# Reading a nanobody interface on a Fido domain protein

Let's begin with a phenylalanine. It sits in a loop of our target, a Fido domain-containing protein from Chloroflexota, and the nanobody's framework and CDR2 gather around its ring.

Here is the target: MEDPGKEIVYPTIEQICEVNRRMIEEFGGLFIPPNNLLNLDALEYVLDAIQFSLYRITIYPTLKEKAAALAHHIISRHVFNDGNKRTATHIAWEFLRANGIGVFLDESIVELTVAVAKKEATQEDLLQWLHQHQTS

And here is the starting nanobody: QVQLQESGGGLVQAGGSLRLSCAASGSDFTPPSMGWYRQAPGKQRELVAHSEPDGSTNYADSVKGRFTISRDNAKNTVYLQMNSLKPEDTAVYYCNAVRASPRRPPRFYWGQGTQVTVSS

Co-folded model of the target and the binder:
């Protein structure tokens, strides 16, 4: 449930790329300078889509729906050369935290994001995971 | 590096109570996110309860109203008070800790597990 008087804090492309850099530094993988981007257009699209609102119609109306869309696109559109699953997880988690929604992490997100990458799980599965892991 | 030590498991009759403890030790001074999971024979490990350093929690539906997670951030210890125990609660209970922050990728740590057996 969103606070109607509070503006949503969205991540920037620079912030998302920095998270990816940290994931590669911590866990290894391919990094191609300057910022490891493979598909910038997909990242720009999802960032625009989660912010879109026209005549009270919003593509992703809740914070968790926005987070799920962002994570799903980073993985399924192969935004980075490597580290997409970990980057997507961290960006979704941080986006929700920055906007007042607590979510606990456990290793079940690793299995789920692998399934997303294999097209065996969907954006809705990510959303359900966020619902199940929200804290209060 | 975080090390987790569970205690408090055992045998108890249905309707009884147990209190599990899990102490986190290591080189990190920041209280971690901590929780309890359980695994019964032949079943997948499942969440029981999770506690965040800010005091917020999450409980599995099957334990709501019966189990209470609490924490002592000064001791990096989490507790699980288990009341109104049922035979279906029989499992190995594992403590979990997670370190994550805006500047740190998440890292996951597990205890060795403690057996809880609820007899009818």
């Amino acid at each position: 449930m969103e606070d109607p008087g509070k503006e949503i804090v969205y991540p920037t492309i620079e912030q998302i790329c920095e998270v990816n850099r940290r994931m590669i530094e911590e866990f290894g993988g391919l990094f191609i300078p300057p910022n490891n981007l493979l598909n910038l257009d997909a990242l720009e699209y999802v960032l625009d889509a989660i912010q879109f609102s026209l005549y009270r119609i919003t593509i992703y109306p809740t914070l968790k729906e926005k987070a799920a869309a962002l994570a799903h696109h980073i993985i399924s559109r192969h935004v980075f050369n490597d580290g997409n699953k970990r980057t997507a997880t961290h960006i979704a988690w941080e986006f929700l935290r920055a906007n007042g929604i607590g979510v606990f992490l456990d290793e079940s997100i690793v299995e789920l994001t692998v399934a997303v990458a294999k097209k065996e799980a969907t954006q809705e599965d990510l959303l359900q995971w966020l619902h199940q892991h929200q804290t209060s | 590096q975080v090390q987790l030590q569970e205690s408090g498991g055992g045998l108890v009759q249905a309707g009884g109570s147990l209190r599990l403890s899990c102490a986190a030790s290591g080189s990190d001074f920041t209280p971690p996110s901590m929780g309890w999971y359980r695994q019964a024979p032949g079943k997948q490990r499942e969440l029981v309860a999770h506690s965040e350093p800010d005091g917020s929690t999450n409980y599995a539906d099957s334990v709501k109203g019966r189990f209470t997670i609490s924490r002592d951030n000064a001791k990096n210890t989490v507790y699980l008070q288990m009341n109104s125990l049922k035979p279906e609660d029989t499992a190995v209970y594992y403590c979990n800790a997670v370190r994550a922050s805006p500047r740190r990728p998440p890292r996951f740590y597990w205890g060795q597990g403690t057996q809880v057996t609820v007899s009818s």

Numbering runs sequentially along each chain, without an antibody scheme. All structures and binding effects here are computed, so treat them as plausible guesses rather than measurements.

Our phenylalanine is target F104, met by binder L47, H50, E52 and N58. CDR2 also holds the target's tail, while CDR3 reaches across target L105 to the neighbouring helices. We compare each design with the parent, the best sequence so far.

## H50Y

We start in CDR2 with H50Y, which is predicted to bind far worse. The histidine rests against target F104; with tyrosine, the nanobody has no reliable placement. Perhaps the larger ring lacks room.

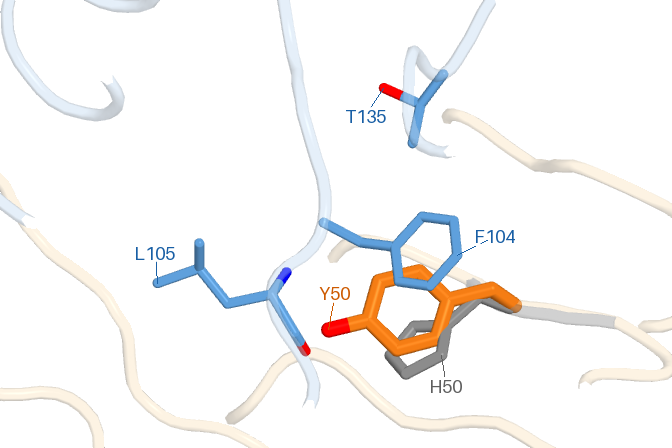
H50Y is laid onto the parent's pose, with the old side chain gray, the new one orange, and target F104, L105 and T135 blue. Throughout, dashed lines are the polar contacts of just the one model drawn; the discussion ignores those that don't recur across predictions.

## R104E

In CDR3, R104E is expected to reduce affinity sharply. The arginine only grazes target H90, yet reversing its charge leaves the binding mode uncertain. So light a contact doesn't explain the loss.

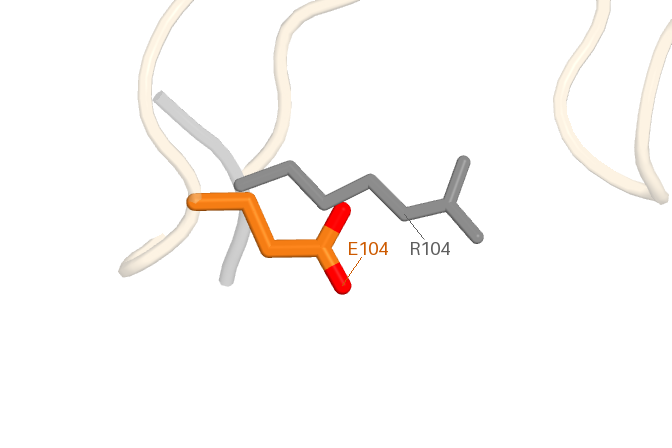
R104E is shown with no target residue near enough to draw.

## E52I/T57Y

With the CDR2 pair E52I/T57Y, the modelled interface deteriorates greatly. Binder E52 lies against target F104 and T135, and binder T57 makes a backbone-to-backbone hydrogen bond with target S136. No convincing complex emerges for the mutant, and we can't say which mutation is responsible.

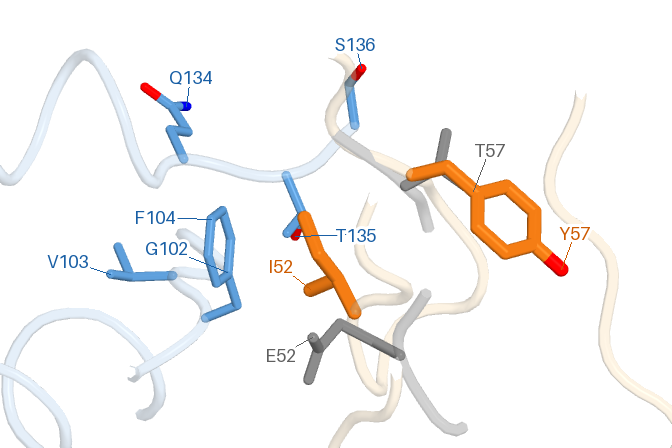
E52I/T57Y is overlaid on the parent's pose near target F104, T135 and S136.

## S101T/R103F

Next, S101T/R103F in CDR3 is predicted to bind worse. Binder position 101 keeps its backbone hydrogen bond to target H90, and binder P102 gains one. The phenylalanine lies against target R22, which the arginine hardly reaches. These added contacts don't account for the decline, so we should be wary of equating more contact with a better design.

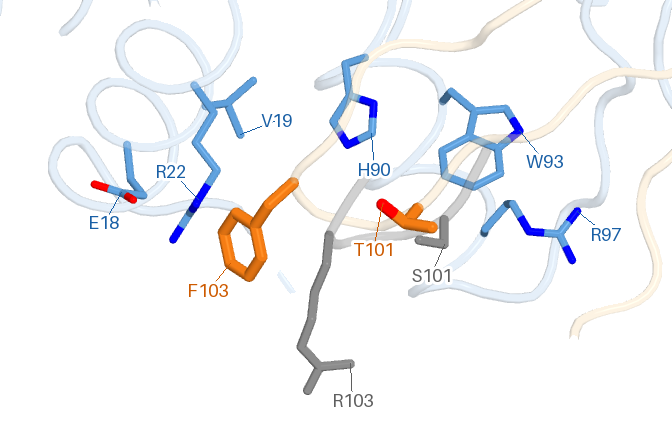
S101T/R103F appears with target R22, H90, W93 and R97.

## S33L

Over in CDR1, S33L is predicted to be highly damaging. The serine just brushes target F104, and the leucine design finds no dependable pose. As with H50Y, extra bulk may crowd that ring.

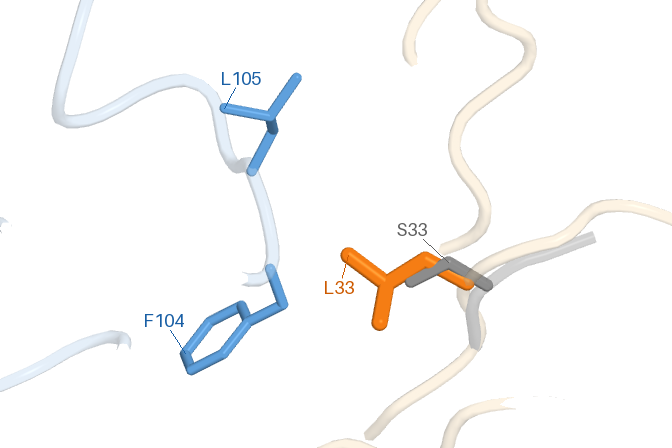
S33L is placed on the parent's pose beside target F104 and L105.

## R107Y

The CDR3 mutation R107Y is predicted to diminish binding severely. Arginine forms a salt bridge with target E26, which neutral tyrosine cannot do. That loss may be why the mutant can't be placed with confidence.

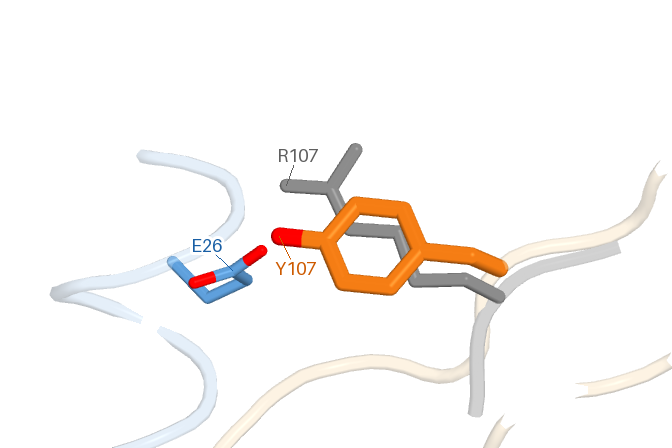
R107Y is superimposed on the parent's pose next to target E26.

## S101Q

Staying in CDR3, S101Q is predicted to bind much worse. The parent's serine hydrogen-bonds to target H90 through the backbone; with glutamine, the pose becomes unreliable. A longer side chain could plausibly keep the loop from seating.

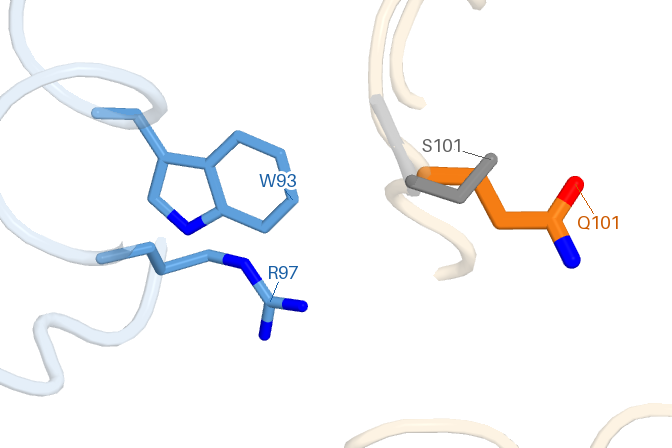
S101Q is shown with target W93 and R97.

## A100V

One position earlier, A100V is predicted to boost binding. Both alanine and valine touch target W93, and binder R104 now gains a backbone hydrogen bond to target H90. Valine's extra methyl groups probably fit the hydrophobic surface more snugly and may help settle CDR3. We carry A100V forward as the new parent.

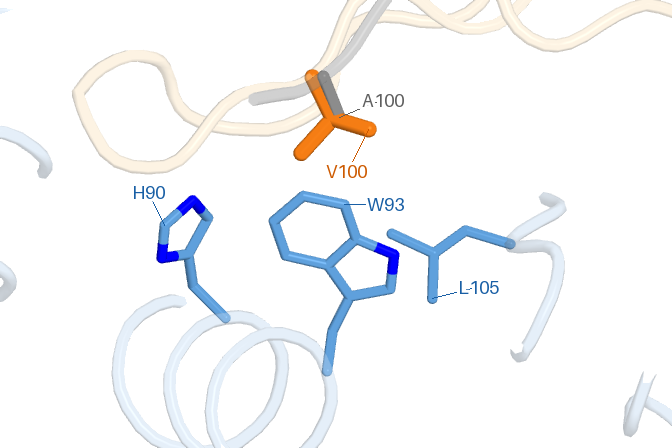
A100V appears among target H90, W93 and L105.

## P105T

When we add P105T in CDR3, the modelled interface deteriorates sharply. Proline nestles against target M23, E26 and F27. Threonine keeps F27, reaches target R86 and makes a backbone hydrogen bond to E26, which binder R104 now touches too. But the M23 contact is gone, and the new contacts seemingly can't replace proline's nonpolar, loop-stiffening ring.

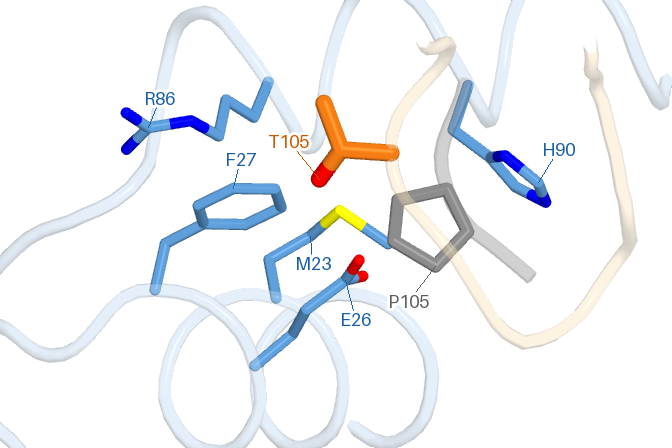
P105T is drawn with target M23, E26, F27 and R86.

## T57E

Back in CDR2, T57E is expected to reduce affinity greatly. The backbone hydrogen bond to target S136 disappears, and glutamate finds no lasting partner. Binder S56 also loses its hydrogen bond to target T135 and its packing against T135 and S136. The negative charge may be unwelcome near the end of the target chain, or threonine's branched shape may support the backbone pairing.

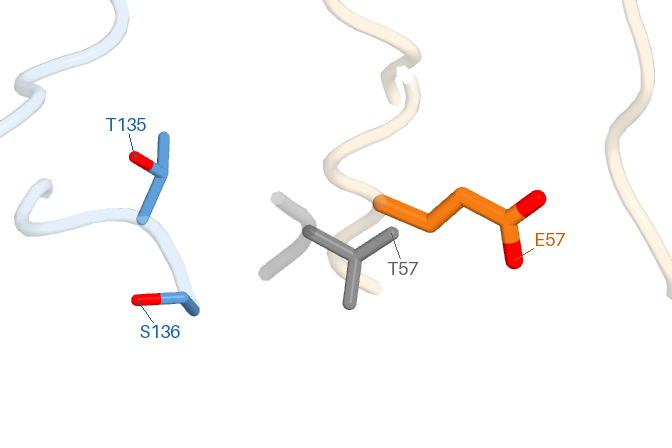
T57E is shown beside target T135 and S136.

## F108L

Near the end of CDR3, F108L is predicted to be very damaging. Phenylalanine spans target L105, D106 and E107, whereas the leucine design has no trustworthy placement. Hydrophobicity alone seems insufficient without the broad, flat ring.

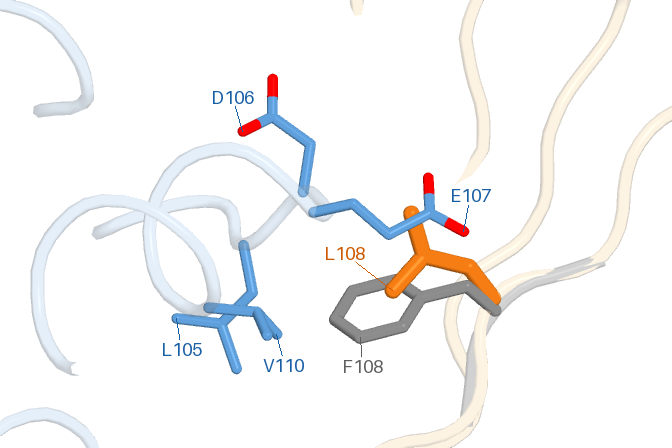
F108L is laid onto the parent's pose by target L105, D106, E107 and V110.

## R107Y with A100V

R107Y returns on the current parent and is again predicted to bind far worse. Here the arginine lies against target E26 and F27 while keeping its salt bridge to E26. Tyrosine once more leaves the complex uncertain, strengthening the case for a positive charge.

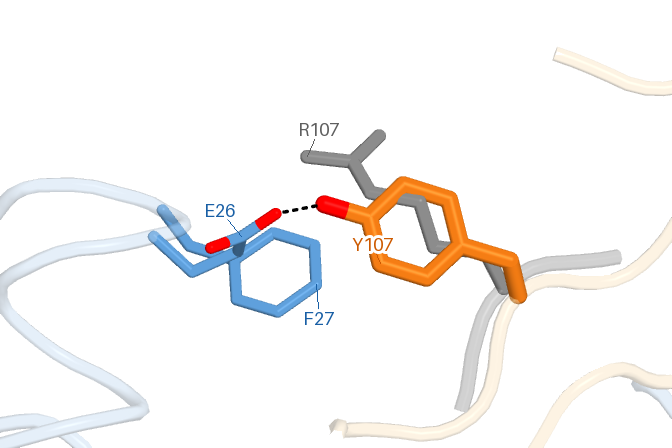
R107Y appears with target E26 and F27.

## V100F

Revisiting CDR3 position 100, V100F is predicted to diminish binding. Valine contacts target W93; phenylalanine adds target H90 and L105, and binder P102 picks up a backbone hydrogen bond to target R22. The contacts alone don't explain the result, though the ring may be too large for a comfortable fit. We keep valine.

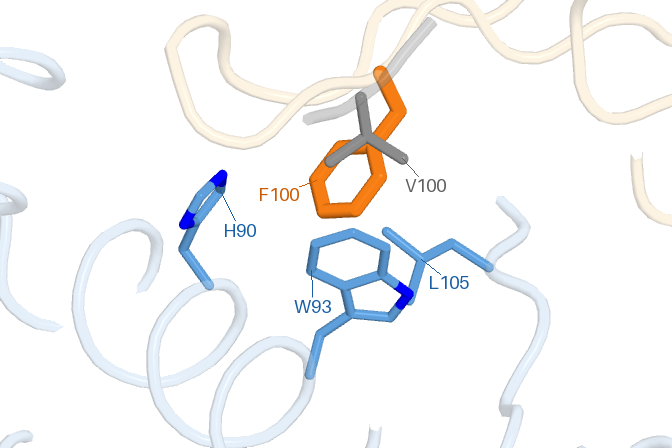
V100F is shown among target H90, W93 and L105.

## S56H

With S56H in CDR2, we get a design predicted to bind much worse. Serine hydrogen-bonds to target T135 and tucks against T135 and S136. Histidine yields no reliable pose, possibly because its ring can't sit so close to the tail.

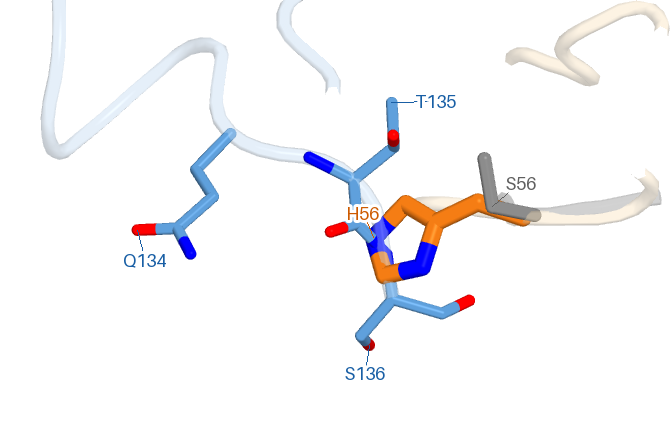
S56H is overlaid on the parent's pose near target Q134, T135 and S136.

## S56D

At the same position, S56D is expected to reduce affinity steeply. Aspartate can accept hydrogen bonds but lacks the serine hydroxyl, and the contacts with target T135 and S136 give way to an uncertain pose. Together, the two replacements suggest a preference for a small, neutral, polar side chain.

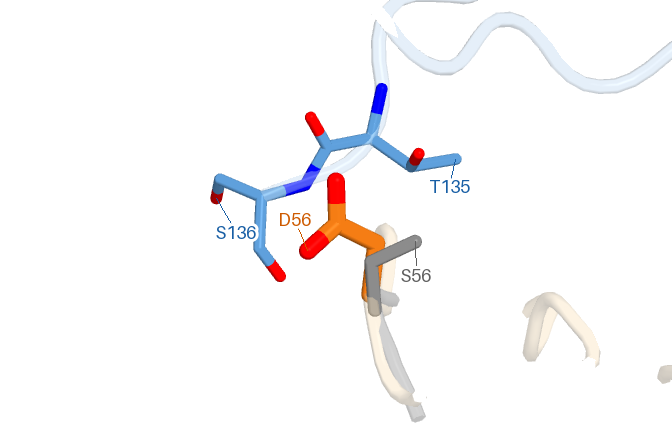
S56D is placed on the parent's pose beside target T135 and S136.

## S101L/P106R

The CDR3 pair S101L/P106R is predicted to be severely damaging. In the parent, S101 makes its backbone hydrogen bond to target H90, and P106 rests on target L105. The mutant has no convincing binding mode. Crowding at 101 or a flexible, charged residue against that leucine could each be the cause.

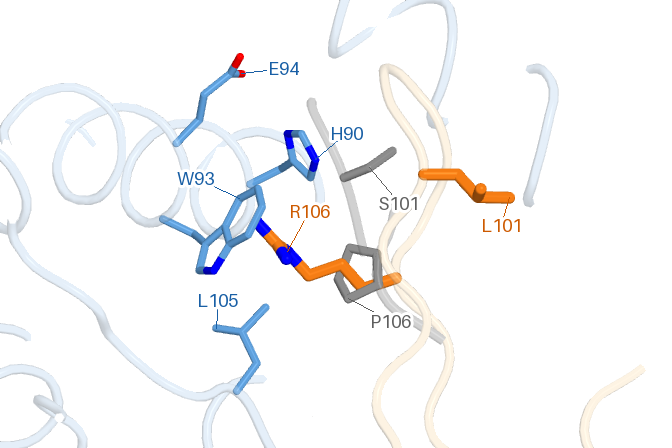
S101L/P106R is superimposed on the parent's pose with target H90, W93, E94 and L105.

## P102S/R103D

Also in CDR3, P102S/R103D is expected to enhance affinity. Where proline simply leans on target R97, serine hydrogen-bonds to target E94 and R97 and makes a backbone hydrogen bond to target R22. Binder R103 scarcely meets R22, but aspartate forms a salt bridge with it. Polar groups and an opposite charge plausibly suit this charged patch, although neither mutation is tested alone. We keep both.

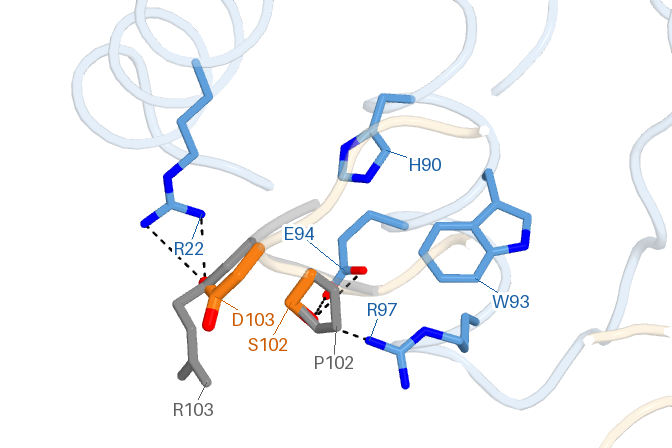
P102S/R103D is drawn with target R22, E94 and R97.

## A100V/P102S/R103D

The best design overall carries A100V/P102S/R103D. It is predicted to bind better than the starting nanobody, with a confidently modelled interface.

Here is its sequence: QVQLQESGGGLVQAGGSLRLSCAASGSDFTPPSMGWYRQAPGKQRELVAHSEPDGSTNYADSVKGRFTISRDNAKNTVYLQMNSLKPEDTAVYYCNAVRVSSDRPPRFYWGQGTQVTVSS

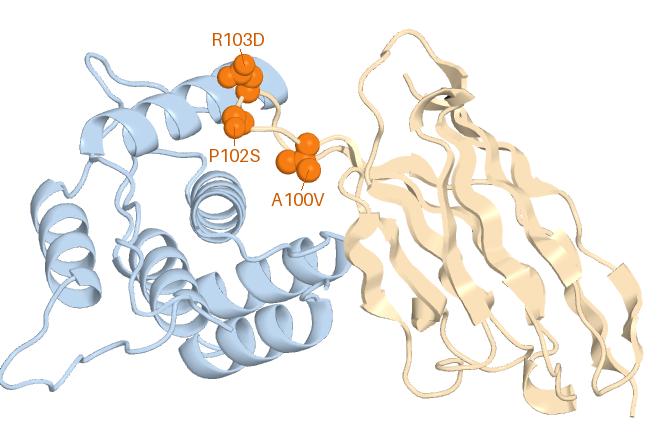
The whole complex shows the target in pale blue and the binder in pale orange, with the A100V/P102S/R103D side chains as orange spheres.

So what does this target want? The predictions favor keeping binder L47, H50, E52 and N58 around target F104, with a small residue at binder 33. They favor serine and threonine at binder 56 and 57, along the target's tail. Across target L105 to E107, they favor an aromatic ring at binder 108, supported by V98 and P106. Framework Y37 and W110 hydrogen-bond to target D106 and E107, respectively, though neither is varied.

Along the helices, the predictions favor a medium-sized hydrophobic residue at binder 100 against target W93, and serine at 101. A small polar residue at binder 102, together with an acid at 103, suits target R22, E94 and R97. Binder P105 and a positive charge at 107 suit the patch around target E26 and F27.

Finally, the predictions argue against added bulk around target F104 or at binder 56 and 101, against phenylalanine in place of binder V100, and against acids at binder 56, 57 and 104.